# A minibinder against a DUF6968 domain-containing protein

The binder covers a leucine-rich helix and the neighboring strand and loops of a DUF6968 domain-containing protein from Undibacterium.

Target sequence: MQAVIASSSWNAIAKDGDTFSMQLEIGLPYQVQGAEFEEWACPVSLTPLFGRLADIHGSDAVQALALAMGLARNLLQQFLQDGGRLLADDGSELTIDAILPCVADH

Starting binder, 81 residues: NNKMSDDEYLHLKYAVIIRLEAGIPPERVAYILQRVFPEEPAKEVIKQMVEAYKEIEDLPEEERRKRLREKAERIVEKNKQ

The two are predicted to dock like this:
């Protein structure tokens, strides 16, 4: 990832009981070169849950960033739905809203 | 042989969902994502999800979001075959 602008980490338990440390990183949005119309991309990683995520494209930097956070939220929600758990340092369970408090209203 | 992992299908599924839910035109979604995910299985999933969305795009937002996610799940599971 070229430049990390935000990161967060927490403890996780997979559905099979394996424990690990998970990290979300959001990178600086950049303009895609050679695109027919203005196009931006935002780096995102959610390791080690995913090996490599393709950068998130949007029509401008703000949209690309917002979509990157939306992808991360959806991937974390899927991890919980599959039987995974996310934990704070004291062992209490975290909700997705505690990690990514986003109640988008349009 | 252009295989995709379960994680790649999951990533692709939500990449399509978040853009359609944001109101990005389906043709624009397909254009962007078929360049980002060039694998043949990915192109098929993108095509099917965009086509399925056109059937429900006139529904109220809450119902549209629910139906999109249900259709996306079925499309991805079918294409993992």
């Amino acid at each position: 990832m070229q430049a990390v602008i935000a990161s967060s980490s927490w403890n996780a338990i997979a559905k099979d009981g394996d424990t690990f440390s998970m990290q979300l990183e959001i990178g600086l949005p950049y303009q895609v070169q050679g695109a027919e119309f203005e196009e931006w991309a935002c780096p995102v990683s959610l390791t080690p849950l995913f090996g490599r995520l393709a950068d998130i494209h949007g029509s401008d930097a703000v949209q690309a960033l917002a979509l990157a956070m939306g992808l991360a939220r959806n991937l974390l929600q899927q991890f919980l739905q599959d039987g995974g758990r996310l934990l704070a340092d004291d062992g209490s369970e975290l909700t997705i809203d505690a990690i990514l408090p986003c109640v988008a209203d349009h | 042989n252009n295989k995709m992992s379960d994680d790649e299908y999951l990533h692709l599924k939500y990449a399509v969902i978040i853009r359609l839910e944001a109101g990005i035109p389906p043709e624009r979604v397909a254009y962007i994502l078929q360049r980002v995910f060039p694998e043949e299985p990915a192109k098929e999933v993108i095509k099917q999800m965009v086509e399925a969305y056109k059937e429900i795009e006139d529904l109220p937002e809450e119902e549209r979001r629910k139906r999109l996610r249900e259709k996306a799940e079925r499309i991805v599971e079918k294409n993992k075959q």

All structures and effects here come from computation, not experiment. Each variant is built on, and compared with, the best design so far, called the working design.

## The face of binder helix 1

The first variant pairs L10F with I18T. Binder Leu10 rests on target Phe50, Leu75 and Gln78, and Ile18 on target Leu67, Gly70 and Leu71. The pair is predicted to destabilize the complex severely. No reliable binding arrangement emerges, perhaps because phenylalanine crowds its site or threonine covers the leucines poorly.

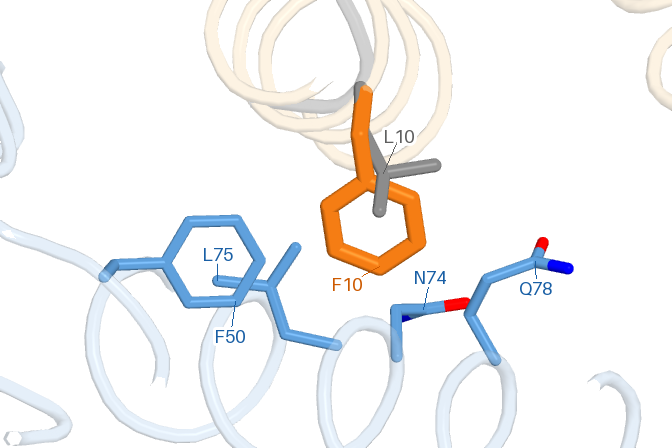
L10F overlaid on the earlier pose near target Phe50, Leu75 and Gln78, with the old side chain gray, the new one orange and target residues blue. Only one of the repeated predictions is pictured each time, with dashes for its possible hydrogen bonds; only those that persist from model to model count as bonds in the text.

D7Q replaces an aspartate lying against target Phe50. Predicted stability is essentially unchanged, and Asp7 stays. Glutamine keeps that contact and hydrogen bonds to the target's Leu49 backbone, to no evident benefit.

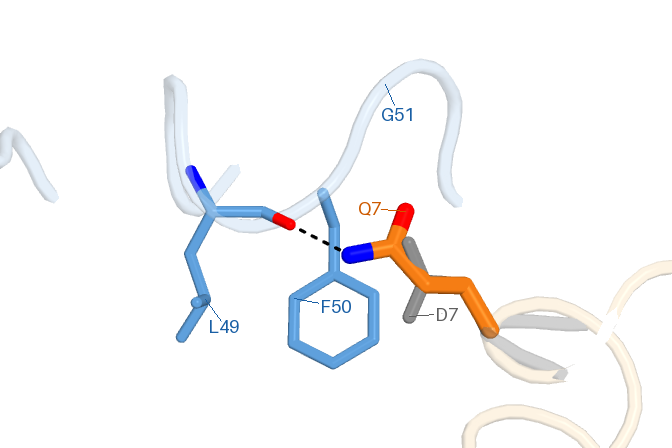
D7Q beside target Leu49, Phe50 and Gly51.

H11Q, A15I and A30L come together. Binder His11 contacts target Leu53, Ala54 and Leu71, Ala15 grazes Leu71, and Ala30 has no lasting contact. The set is predicted to stabilize the complex and is carried forward. Gln11 lies on target Phe50 and Leu53, Ile15 on Ile56 and Leu71, and Leu30 remains off the interface. Binder Phe37 also reaches target Ala54. Isoleucine plausibly fills a hydrophobic gap, though its contribution is not isolated.

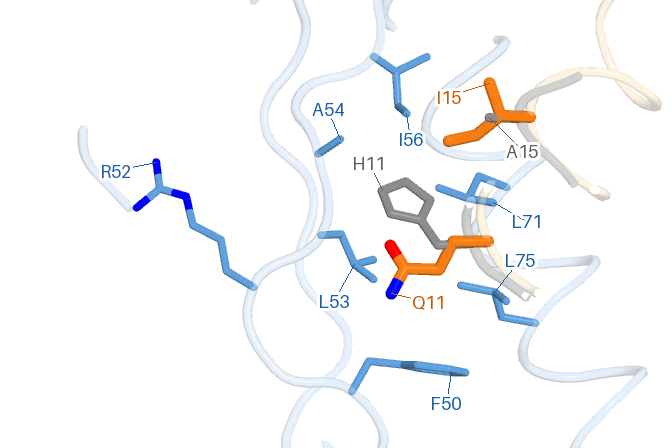
H11Q and A15I with target Phe50, Leu53, Ile56 and Leu71.

Y9L alters a residue with no persistent target contact. It is expected neither to help nor to hurt, and is dropped. Leucine likewise stays off the target.

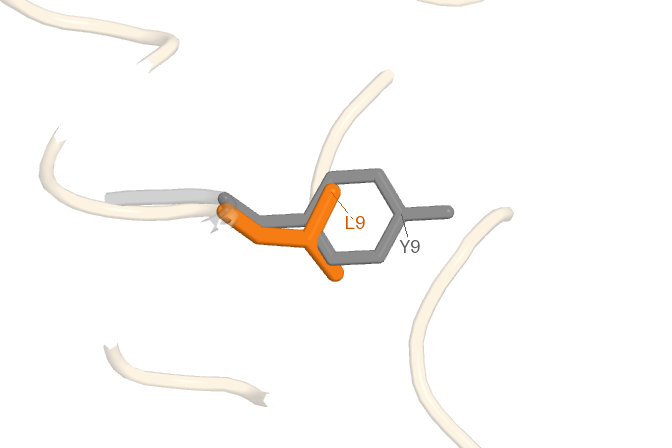
Y9L, with no target residue near enough to draw.

## Helix 1 and the adjoining loop

The next variant combines D7E, I24R and Y31W. Binder Asp7 touches target Phe50, Ile24 brushes Gln63 and Leu67, and Tyr31 brushes Glu36. Together they are expected to hurt and are discarded. Glu7 retains target Phe50, Arg24 only skims Gln63, and Trp31 meets target Phe37. Binder Gln11 trades Phe50 for backbone hydrogen bonds to target Arg52 and Ala54. These contacts do not explain the decline.

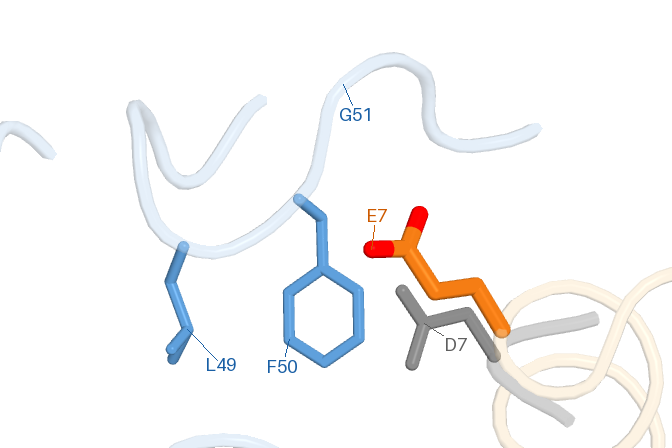
D7E near target Leu49, Phe50 and Gly51.

Y14S accompanies I24V. Binder Tyr14 lies across target Asn74 and Gln78 and hydrogen bonds to the latter, while Ile24 is marginal. This variant is predicted to destabilize the complex greatly. Ser14 bonds to Asn74 but loses Gln78, and Val24 remains marginal. Removing the ring's broad contact is the likelier cause.

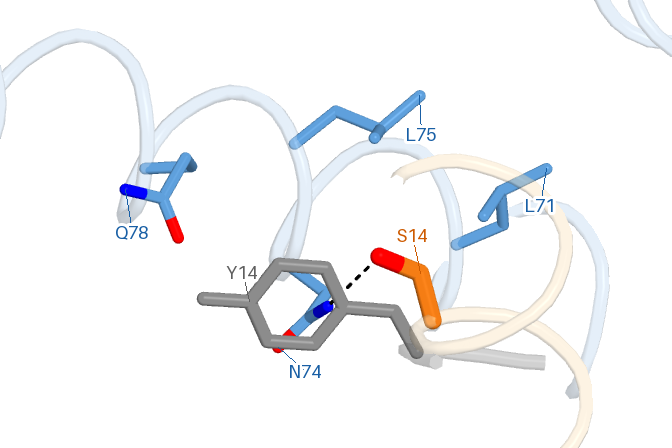
Y14S against target Asn74, Leu75 and Gln78.

R19Y replaces an arginine that contacts target Leu67 and hydrogen bonds to the His57 backbone. The change is expected to help and joins the working design. Tyrosine preserves both interactions, and binder Gln11 gains a bond to the target's Arg52 backbone. A rigid, uncharged ring may suit this partly hydrophobic site better than flexible arginine.

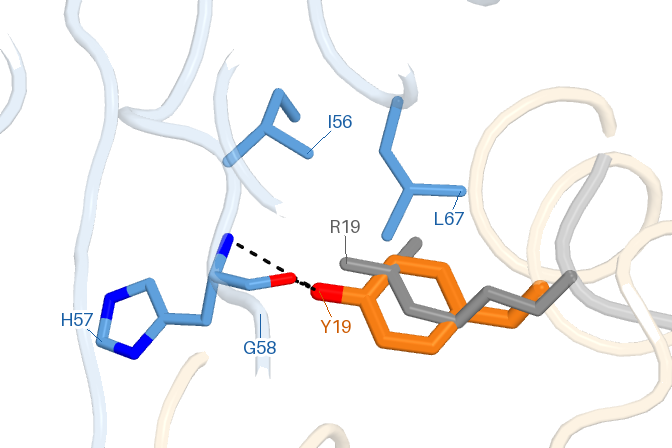
R19Y with target Ile56, His57 and Leu67.

## Around the target strand

I24R is now paired with V36Q. Binder Ile24 hardly reaches target Gln63 and Leu67, and Val36 rests on His57. The pair is predicted to stabilize the complex and is kept. Arg24 contacts target Gly58 and forms a salt bridge with Glu39, which binder Arg35 gives up. Gln36 keeps His57 and bonds to the target's Asp55 backbone. Binder Tyr19 now also lies on target Ile56 and His57, and Ala22 on Leu67, so the gain may reflect a closer overall fit.

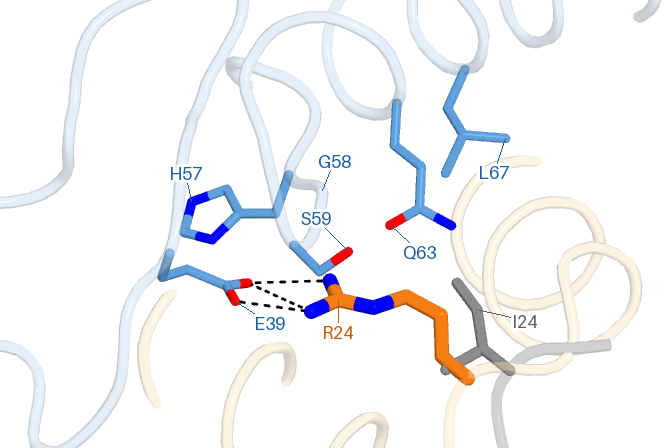
I24R near target Glu39, His57 and Gly58.

R28Q, I32Y and R65E follow. Binder Arg28 touches target Phe37, Ile32 touches Glu39 and His57, and Arg65 contacts His106 and bonds to the Asp105 and His106 backbones. The combination is expected to hurt and is set aside. Gln28 and Glu65 disengage, Tyr32 retains only Glu39, and binder Arg24 loses its salt bridge. Reduced coverage of this flank may be responsible.

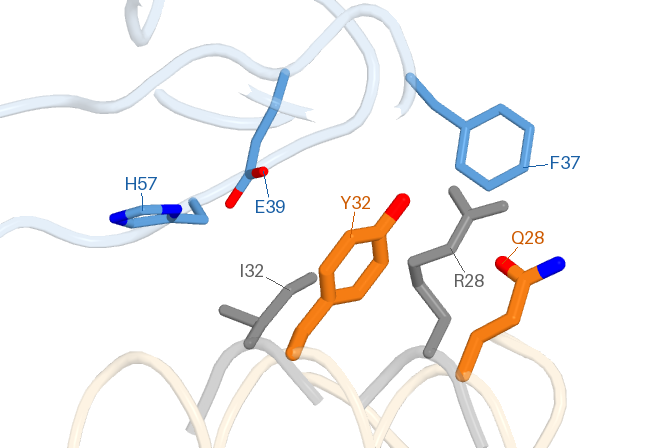
I32Y and R28Q with target Phe37, Glu39 and His57.

Another variant carries K13A, Y19W and F37Y. Binder Lys13 grazes target Gln78, Tyr19 engages Ile56, His57 and Leu67, and binder Phe37 rests on target Ala54. A large destabilization is predicted. The model finds no dependable placement for the binder. Tryptophan may be too bulky for the site at 19, but the other changes could contribute.

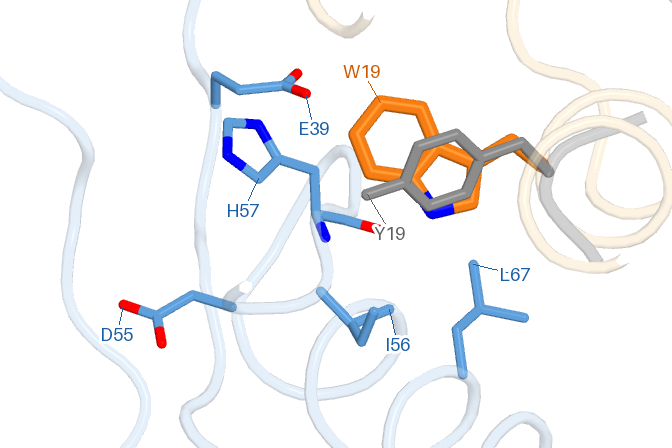
Y19W overlaid on the earlier pose near target Ile56, His57 and Leu67.

Q36D alters the glutamine that touches target His57 and bonds to the Asp55 backbone. Little effect on stability is predicted, so Gln36 remains. Aspartate contacts target Ala54 instead, while binder Arg28 forms a salt bridge with Glu39. The backbone bond appears dispensable or compensated.

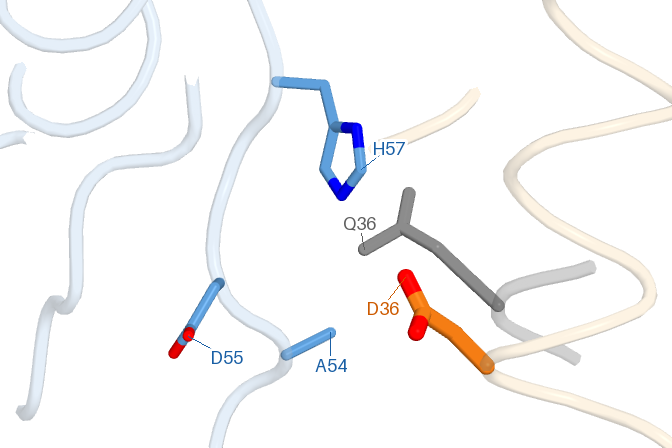
Q36D beside target Ala54, Asp55 and His57.

R24L, R28E and Q36S replace the binder residues contacting, respectively, target Glu39 and Gly58, Phe37, and Asp55 and His57. They are expected to hurt considerably. Leu24 and Ser36 make only glancing contact, and Glu28 none that lasts. Binder Tyr19, Ala22 and Tyr31 also lose contacts. Exchanging two positive charges for a neutral and a negative group near target Glu39 is probably unfavorable.

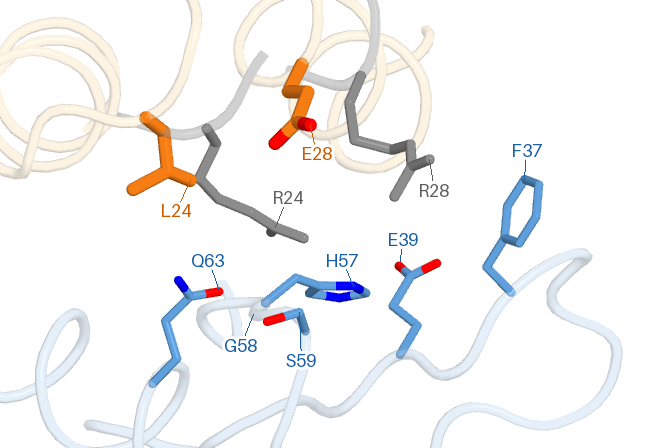
R24L and R28E with target Phe37, Glu39 and Gly58.

## The target helix and the interface rim

K13L, Y14Q and R24N are combined. Binder Lys13 skims target Gln78, Tyr14 covers Asn74 and Gln78, and Arg24 pairs with Glu39. The prediction is a strongly destabilized complex. Leu13 is out of contact, and Asn24 only brushes target Gln63. Gln14 bonds to target Asn74 and touches Leu75 but, like serine, misses Gln78, again suggesting that the tyrosine matters.

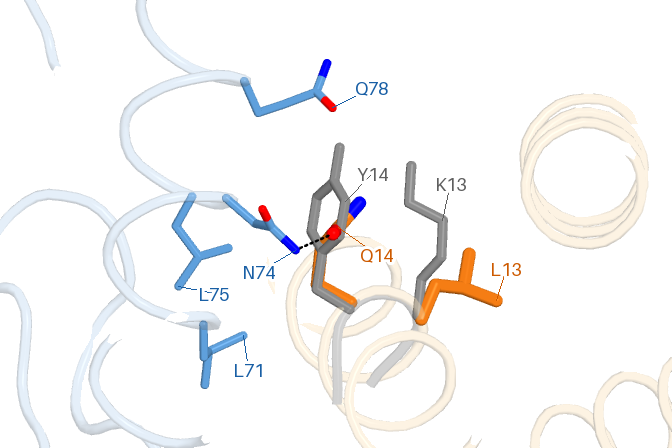
Y14Q and K13L near target Asn74, Leu75 and Gln78.

A22V enlarges a residue resting on target Leu67. The predicted effect is negligible, and alanine is retained. Valine also reaches target Gln63, so there seems to be room here but little to gain.

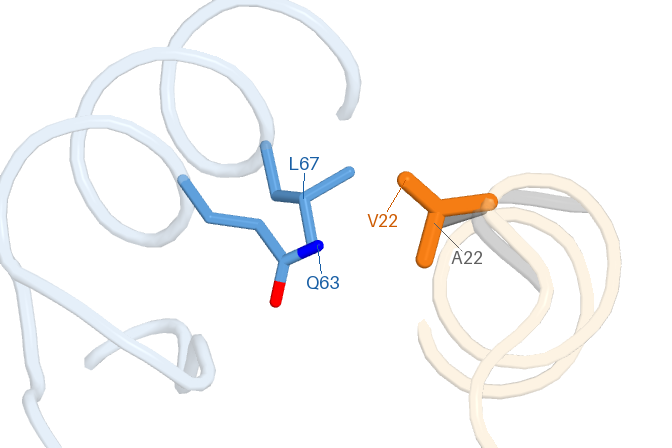
A22V with target Gln63 and Leu67.

R24Q replaces the arginine that bridges to target Glu39 and touches Gly58. The complex is expected to be about as stable, and Arg24 stays. Glutamine only grazes target Gln63, while binder Tyr31 and Arg35 pick up target Glu36 and Ala35, respectively. The salt bridge thus seems replaceable, and its loss alone is unlikely to explain the earlier declines.

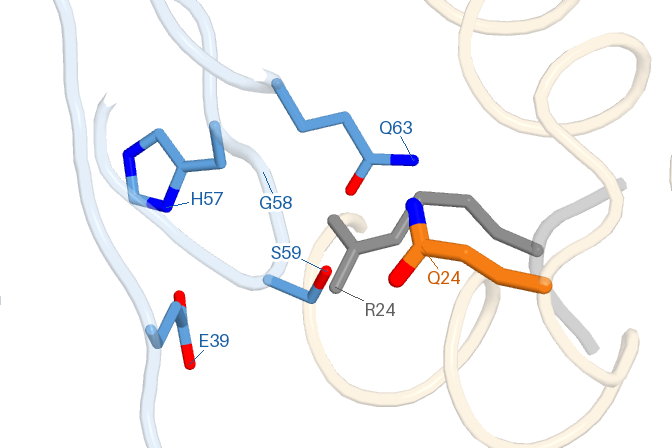
R24Q near target Glu39, Gly58 and Gln63.

R65K alters the arginine that engages target Asp105 and His106. No appreciable change is predicted, and it is not adopted. Lysine makes no lasting contact, suggesting that the target's tail contributes little.

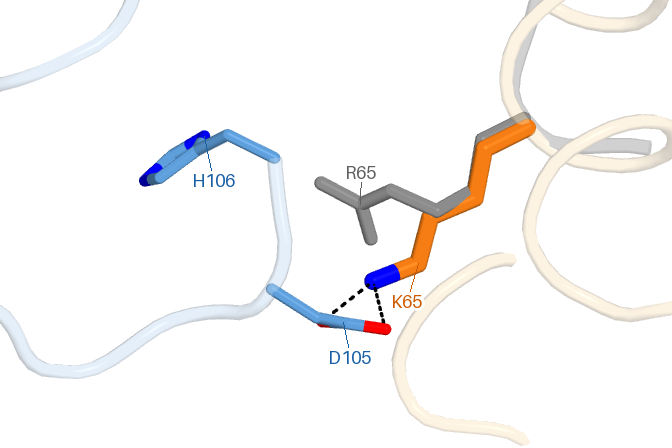
R65K beside target Asp105 and His106.

Q11R, Y14F and R69Q each replace a hydrogen-bonding residue. Binder Gln11 touches target Leu53 and bonds to the Arg52 and Ala54 backbones, Tyr14 bonds to Gln78, and Arg69 to Asn74. The trio is expected to hurt badly. Arg11 keeps only Leu53, Phe14 covers target Asn74, Leu75 and Gln78 without bonding, and Gln69 disengages. The lost hydrogen bonds are a plausible cause, though no single change can be blamed.

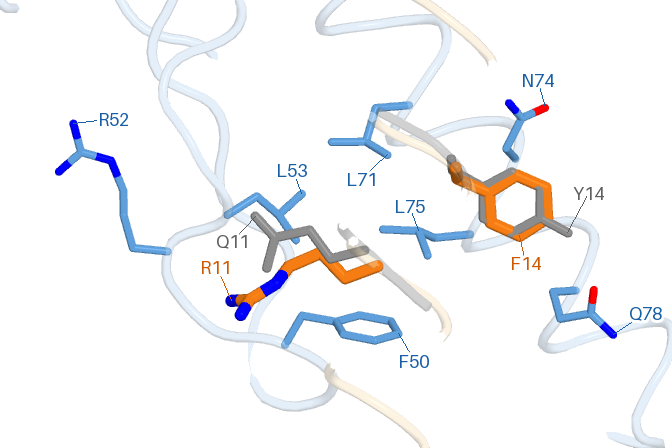
Y14F and Q11R with target Arg52, Leu53, Asn74 and Gln78.

## What the target asks of a binder

The best design carries H11Q, A15I, R19Y, I24R, A30L and V36Q. Its interface is modelled with confidence and is predicted to be far more stable than the starting one.

Final binder: NNKMSDDEYLQLKYIVIIYLEAGRPPERVLYILQRQFPEEPAKEVIKQMVEAYKEIEDLPEEERRKRLREKAERIVEKNKQ

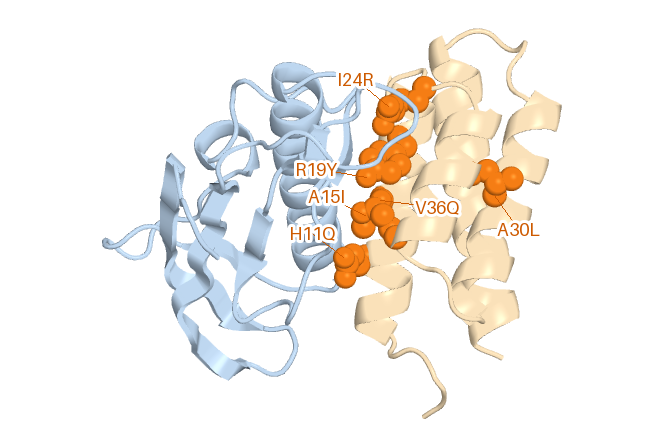
The final complex, with the target pale blue, the binder pale orange and changed side chains as orange spheres.

The predictions favor aliphatic side chains at binder positions 10, 15 and 18, covering target Phe50, Ile56, Leu67, Leu71 and Leu75. They also favor tyrosines that both pack and hydrogen bond, at 14 against target Gln78 and at 19 against the His57 backbone. Only Tyr19 is supported by a single-change comparison. Binder Gln11 suits the exposed backbone of target Arg52 and Ala54.

On the flank, the favored design places Arg24, Arg28, Ile32 and Gln36 along target Phe37, Glu39 and His57, although binder positions 24 and 36 each accept another polar residue. Positions 7, 9, 22 and 65 also tolerate the single changes tried.

Judging from combined changes, the predictions argue against larger aromatics at binder 10 and 19, threonine at 18, replacing Tyr14, negative charge at 28, and removing several hydrogen bonds or flank contacts at once.